# Shaping a nanobody against an allene oxide cyclase barrel-like domain

A surface built from strands and loops, with charged side chains scattered among nonpolar ones, poses a problem of compromise. A binder must cover the greasy groups without depriving their polar neighbours of hydrogen bonds. Here that problem was posed to a nanobody (VHH) by an allene oxide cyclase barrel-like domain-containing protein from Actinomycetes, whose sequence below may represent a single domain. All structures and all effects of edits were computational predictions, and none was measured.

Target sequence: MAEDKVMKFVAKPINREVFKNGSSETNIGDRSLFTHALFRDGEEVGFDGGACTVVRIEDDGRYYILCNVSMMLPEGTIAFQTFVEEVFPPPPFYAAITGGTGEYRGISGEMHIDPASPDTHYYTLYLD

Starting nanobody: EVQLVESGGGLVQAGGSLRLSCVASGIPDPEFIQAWYRQPPGNERDWVATINVIQQKYADSVKGRFTVSRDNAKNTLYLQMNSLEPEDTATYYCWDYYRDIWGQGTLVTVSS

Backbone model:
Amino acid sequence: MAEDKVMKFVAKPINREVFKNGSSETNIGDRSLFTHALFRDGEEVGFDGGACTVVRIEDDGRYYILCNVSMMLPEGTIAFQTFVEEVFPPPPFYAAITGGTGEYRGISGEMHIDPASPDTHYYTLYLD
Amino acid sequence: EVQLVESGGGLVQAGGSLRLSCVASGIPDPEFIQAWYRQPPGNERDWVATINVIQQKYADSVKGRFTVSRDNAKNTLYLQMNSLEPEDTATYYCWDYYRDIWGQGTLVTVSS
Repeated sequence: MAEDKVMKFVAKPINREVFKNGSSETNIGDRSLFTHALFRDGEEVGFDGGACTVVRIEDDGRYYILCNVSMMLPEGTIAFQTFVEEVFPPPPFYAAITGGTGEYRGISGEMHIDPASPDTHYYTLYLD
Repeated sequence: EVQLVESGGGLVQAGGSLRLSCVASGIPDPEFIQAWYRQPPGNERDWVATINVIQQKYADSVKGRFTVSRDNAKNTLYLQMNSLEPEDTATYYCWDYYRDIWGQGTLVTVSS
């Protein structure tokens, strides 16, 4: 019997810090750094850390961020990357699972991220 | 350090207008992203409007009736609410995205 492998986490923001590369509100190279506490089945199991960088600004003011994040879990790490327009409130989006360490060596697939509220984000990993 | 204080809520008749203010203190540069959210009685907190230097965006339920604006010299975020409906009854909160802080809220009651 074939089974799809799905992993789910709840991510709760711990901190966020913004570094601006200029005087306007949004600049190429602006970077946010952040961490989240990670919960699996209601139990805190680790945290993630990541960065998003503004890499493109359109003439109408829309802008795009490239984000890299790594999850630190008891079994190892899982890394993911996404490239999206930054929108407030952020809609759900997908990220590519770019790799893992420890028990996650060889991990691949994609990840759904639902930033459902400012306090709570839902991660669903769809593994190959 | 950073604090957000909302004001301007109150009781208003349907069809009326209110202007909400959110004064930010302890922010040395007015280049942050801010938003208005509201929590109707017995319901979850819903997004209303977002502003940064580049964009103003609105929830579909308030487009054309609400206007978000910012006075950077006063570190004040505004929400002009026109053509109010009873469904707009809620506690309104301002939110600073980058610092993840909220104000205490201001109650808006729209009577029919």

Residues are numbered sequentially along each chain, without an antibody numbering scheme. The starting nanobody could not be placed on the target with confidence, and each edit was made on the best design so far.

## The binding loops

The first design, Gln55Arg in CDR2, gave a predicted loss. It replaced a neutral amide with a long, positively charged side chain, but neither version had a reliable pose, so no contact could account for the result.

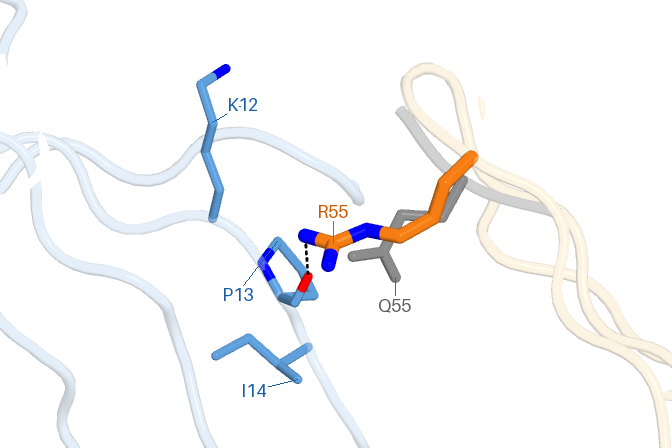
Gln55Arg near target Lys12, Pro13 and Ile14, with the old binder laid onto the new pose, the old side chain gray, the new one orange and target residues blue. In every panel, a dashed line is a polar contact in that particular model; the text goes by what most predictions agree on, which may be fewer bonds.

Lys57Arg, also in CDR2, left predicted binding essentially unchanged. The edit preserved the positive charge, and the placement remained uncertain.

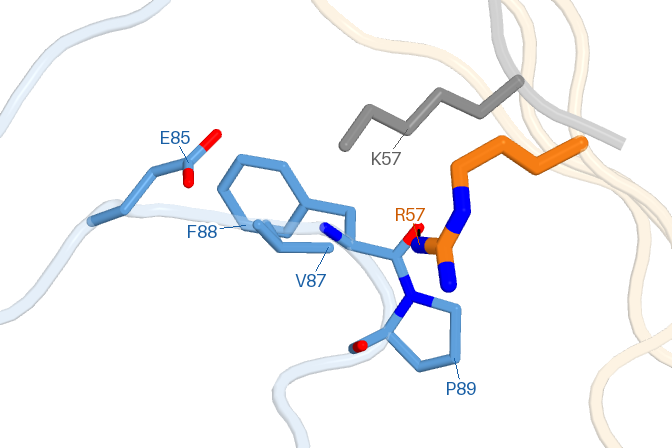
Lys57Arg with target Glu85, Val87, Phe88 and Pro89.

In CDR3, Tyr97Asp weakened predicted binding. An aromatic ring gave way to a small carboxylate, though without a dependable pose the loss could not be traced to a target residue.

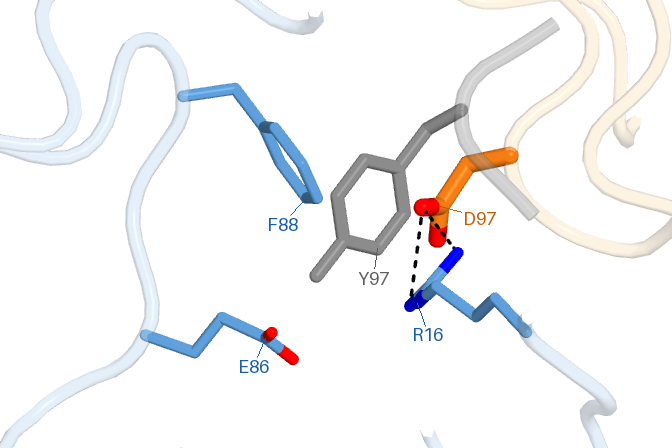
Tyr97Asp with target Arg16, Glu86 and Phe88.

A predicted loss also followed Glu31Gly in CDR1. Glycine removes the side chain and loosens the backbone, but no trustworthy contacts were available to show whether either mattered.

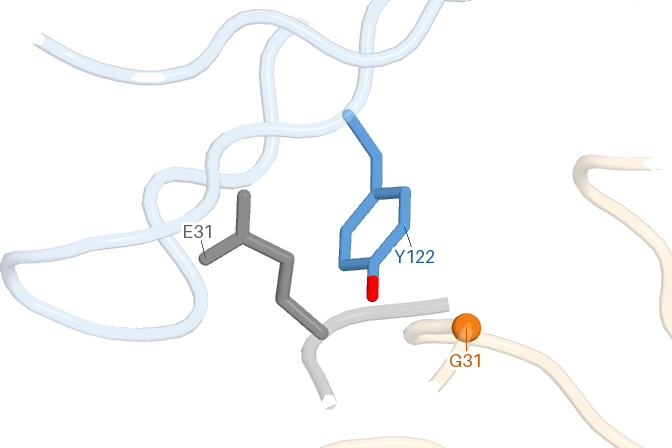
Glu31Gly near target Tyr122, with the old binder laid onto the new pose.

Asn52Met made predicted binding weaker. This exchange of a CDR2 amide for a flexible, nonpolar chain again left the complex poorly defined, and the starting sequence remained the best design so far.

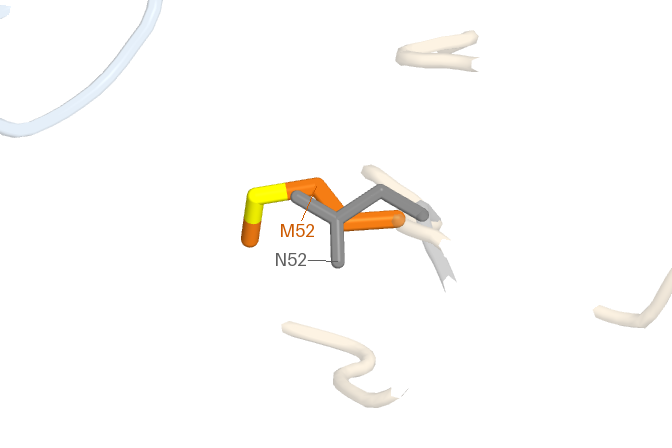
Asn52Met, with the old binder laid onto the new pose and no target residue close enough to be drawn.

Tyr98Asn in CDR3 brought a predicted gain and was carried forward. A confident pose emerged, with the new asparagine resting against target Val18 and the neighbouring binder Tyr97 engaging target Arg16 and Glu86. The smaller side chain may have let the loop settle against the strand where a bulky ring could not.

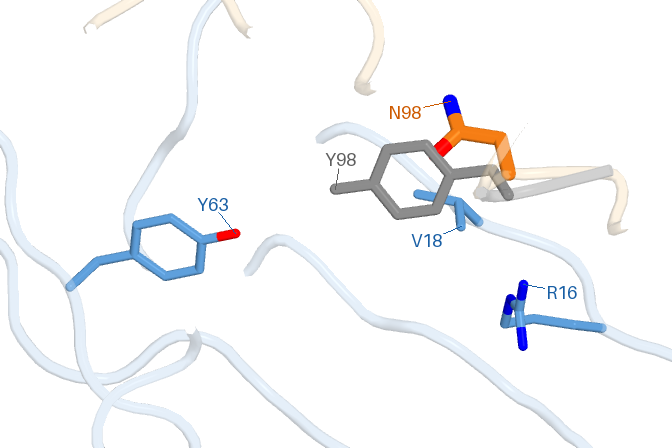
Tyr98Asn with target Arg16, Val18 and Tyr63.

## Around target Arg16, Val18 and Phe88

On this new background, Tyr97Trp caused a large predicted loss. The tyrosine had lain against target Arg16, hydrogen-bonded to it through the backbone, and formed another hydrogen bond with target Glu86. With tryptophan the pose became unreliable, perhaps because the larger ring could not reproduce tyrosine's shape and hydroxyl position.

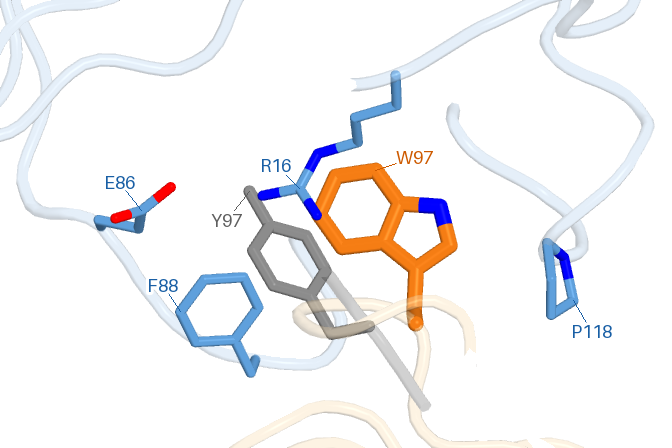
Tyr97Trp with target Arg16, Glu86, Phe88 and Pro118.

Predicted binding was weaker with Asn98Gly. The asparagine's contact with target Val18 gave way to an uncertain placement. Removing the original ring was therefore probably only part of the earlier gain, since a modest side chain did better than none.

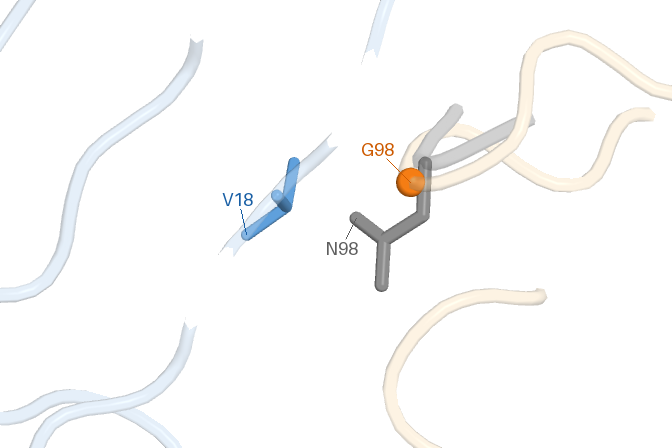
Asn98Gly with target Val18.

The paired edits Ile33Gln/Trp95Gln produced a large predicted loss. Binder Ile33 in CDR1 had only grazed target Tyr63, whereas Trp95 in CDR3 had lain against target Phe88 and Pro118. With both nonpolar residues turned into amides, no confident pose remained. Losing the tryptophan's broad surface was a plausible cause, but the two effects could not be separated.

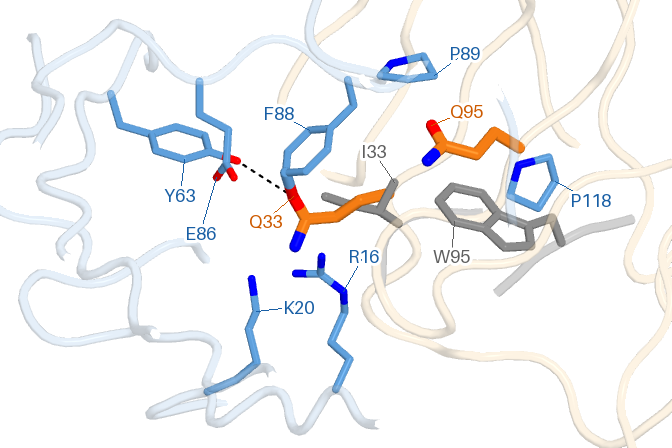
Ile33Gln/Trp95Gln with target residues including Tyr63, Phe88, Pro89 and Pro118.

Tyr97Phe led to a predicted loss. The ring that had covered target Arg16 was retained, yet the binder could no longer be positioned reliably. Since only the hydroxyl was removed, its hydrogen bond to target Glu86 probably helped to hold this pose.

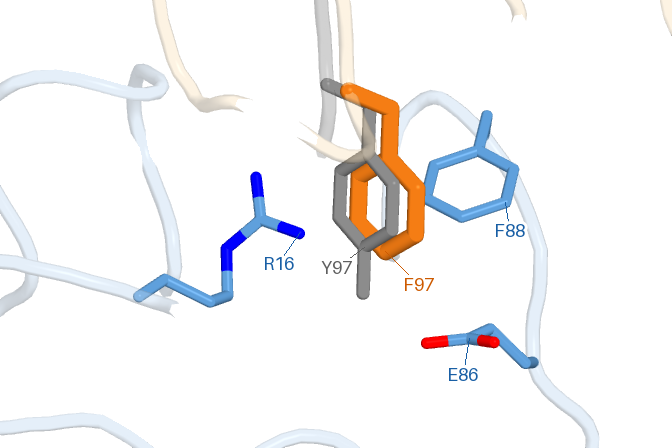
Tyr97Phe with target Arg16, Glu86 and Phe88.

With Glu31Val/Trp95Asp, predicted binding was much weaker. Binder Glu31 had touched target Ser24, and Trp95 had covered target Phe88 and Pro118, but the variant had no well-defined pose. A carboxylate would be a poor partner for those nonpolar rings, although the valine may have shared responsibility.

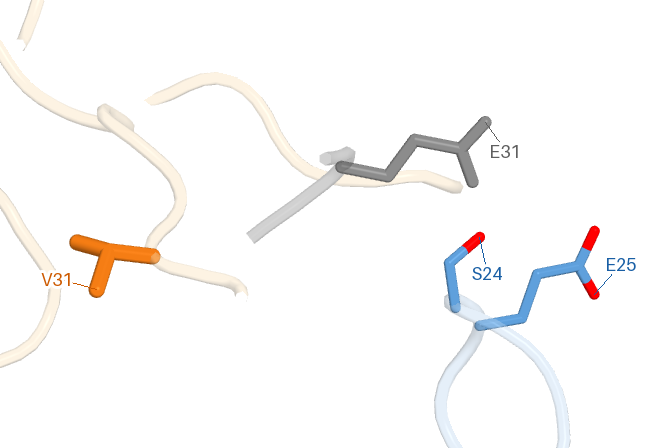
Glu31Val from the paired design, laid onto the earlier design's pose, with target Ser24 and Glu25.

Tyr97Asn also gave a predicted loss, leaving the placement in doubt. Asparagine can form hydrogen bonds, but it is probably too short both to cover target Arg16 and to reach Glu86 as tyrosine had.

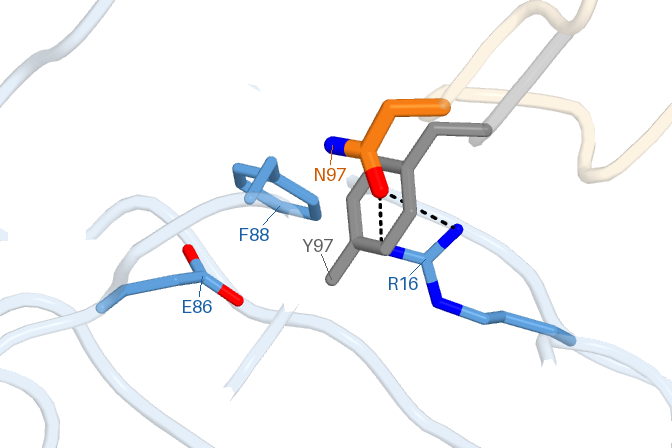
Tyr97Asn with target Arg16, Glu86 and Phe88.

Predicted binding weakened sharply with Asn98Glu. The compact amide against target Val18 became a longer, charged group, and confidence in the pose was lost. Together with the tyrosine and glycine results, this suggested a preference for a small, neutral side chain, even with positively charged target Arg16 nearby.

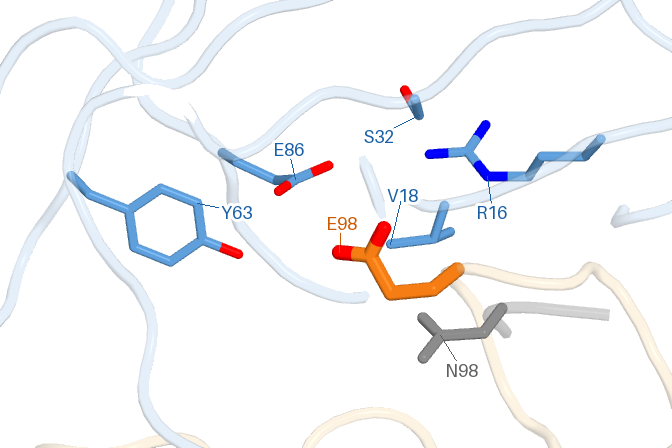
Asn98Glu with target residues including Arg16, Val18 and Glu86.

## The target loop around Ser24

Glu31Leu made no appreciable difference to predicted binding. Where glutamate had rested on target Ser24, leucine only brushed Ser23 and Glu25, while binder Arg70 gained a salt bridge to target Glu25. These changes may have offset one another, and the Tyr98Asn variant remained the best design so far.

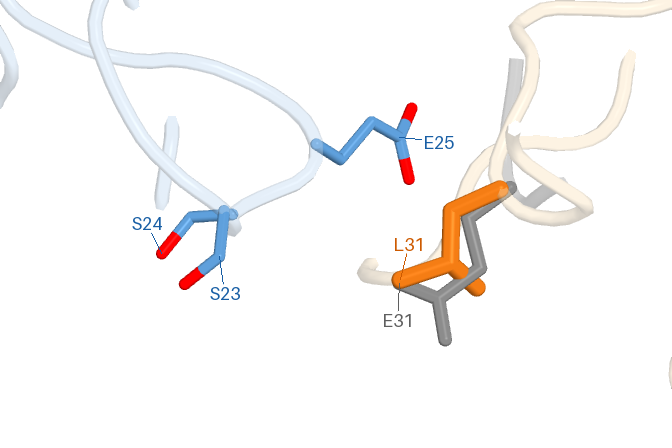
Glu31Leu with target Ser23, Ser24 and Glu25.

## CDR3 and the target strand from Pro13 to Arg16

Asp100Leu yielded a large predicted gain and was retained. The aspartate had contacted target Arg16 without forming a salt bridge, whereas leucine lay along Pro13, Ile14, Asn15 and Arg16. A branched hydrocarbon could plausibly cover the nonpolar parts of this strand without the cost of stripping water from a charge.

The pose also shifted, so the gain may not have been purely local. Binder Glu31 now met target Lys20 in a salt bridge, and binder Thr50 hydrogen-bonded to the backbone of target Phe88. Meanwhile, binder Ile54 left target Gly61, and Tyr97 gave up its packing and backbone hydrogen bond with target Arg16.

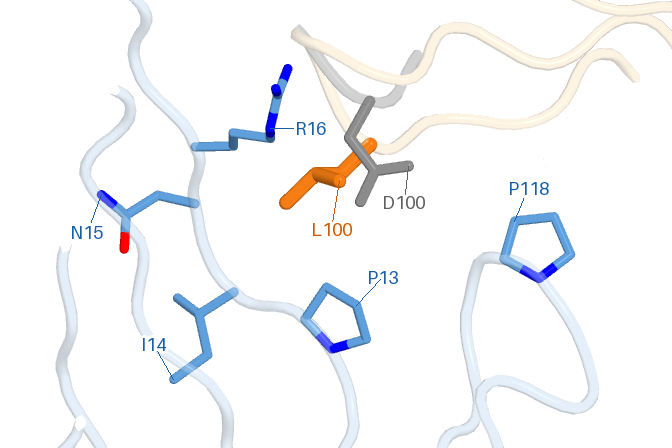
Asp100Leu with target Pro13, Ile14, Asn15, Arg16 and Pro118.

## The target loop around Phe88

Tyr97Leu resulted in a large predicted loss. In the shifted pose the tyrosine had lain against target Phe88, and with leucine no reliable pose was found. Nonpolar character alone seemed insufficient at a position where every replacement tried had fared worse than tyrosine.

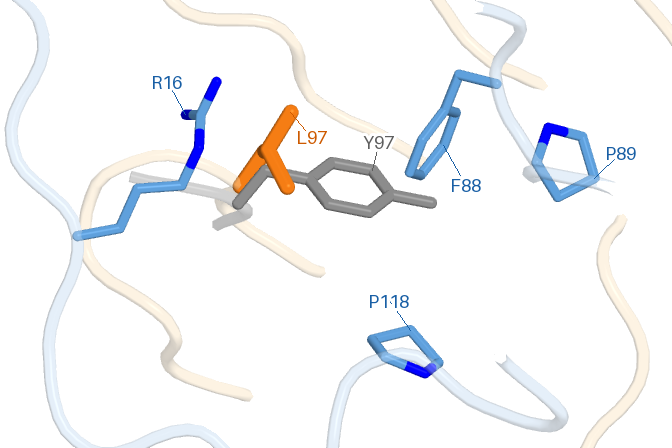
Tyr97Leu with target Arg16, Phe88, Pro89 and Pro118.

Asn52Met/Lys57Arg made predicted binding stronger, and both edits were kept. Binder Asn52 had lacked a consistent target contact, but methionine settled against target Phe88, whose ring suits a pliable, sulfur-containing chain. Lys57 had just skimmed target Val87, whereas arginine donated a hydrogen bond to the Phe88 backbone. The salt bridge between binder Glu31 and target Lys20 was lost.

Neither edit had helped alone on the starting sequence. They may have needed each other, or the pose established by the CDR3 edits, and the gain could not be assigned to either one.

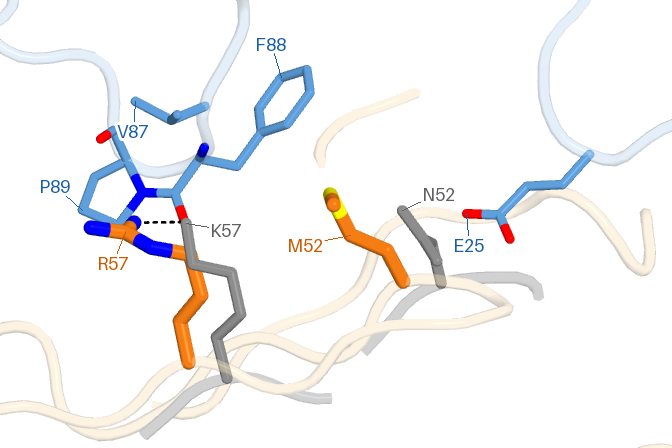
Asn52Met/Lys57Arg with target Glu25, Val87, Phe88 and Pro89.

## The assembled interface

The best design overall carried Asn52Met/Lys57Arg/Tyr98Asn/Asp100Leu. Its predicted binding was much stronger than that of the starting nanobody, although the modelled interface was only moderately confident.

Final nanobody: EVQLVESGGGLVQAGGSLRLSCVASGIPDPEFIQAWYRQPPGNERDWVATIMVIQQRYADSVKGRFTVSRDNAKNTLYLQMNSLEPEDTATYYCWDYNRLIWGQGTLVTVSS

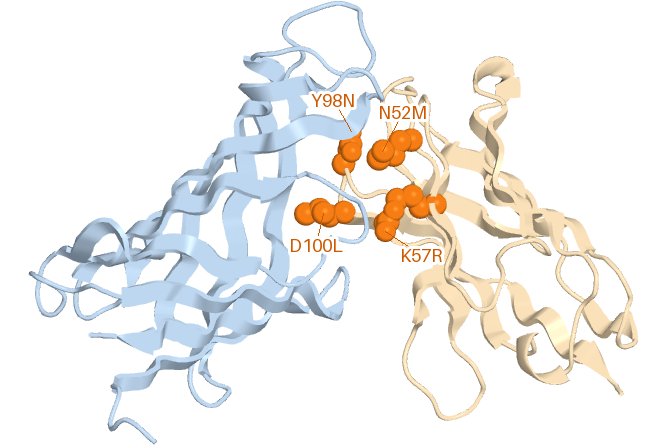
The whole final complex, with the target pale blue, the binder pale orange and side chains that differ from the start shown as orange spheres.

## What this target asks of a binder

Along the target strand from Pro13 to Arg16, the predictions favored leucine over aspartate at binder position 100. At position 98 they favored a small, neutral amide, which in the final model hydrogen-bonded to target Arg16.

Around target Phe88, they favored nonpolar cover for the ring and hydrogen bonds for the backbone. Binder Ile33, Thr50, Met52 and Tyr97 supplied the cover, while Thr50 and Arg57 supplied the bonds. Tyr97 had the firmest support, and Met52 and Arg57 were beneficial only as a pair on the improved background.

Binder aromatics covered the neighbouring prolines, with Trp47 on target Pro89 and Tyr37, Trp95 and Trp102 on Pro118. Trp102 also hydrogen-bonded to target Asp119, and the backbone of binder Val53 to target Glu25. None of these positions was tested singly. Binder position 31, beside target Lys20 in the final model, had accepted either glutamate or leucine in the earlier pose.

The predictions argued against replacing Tyr97, against tyrosine, glycine or glutamate at position 98, and against retaining aspartate at position 100. More tentatively, because those edits came in pairs, they disfavored a polar or charged residue in place of Trp95.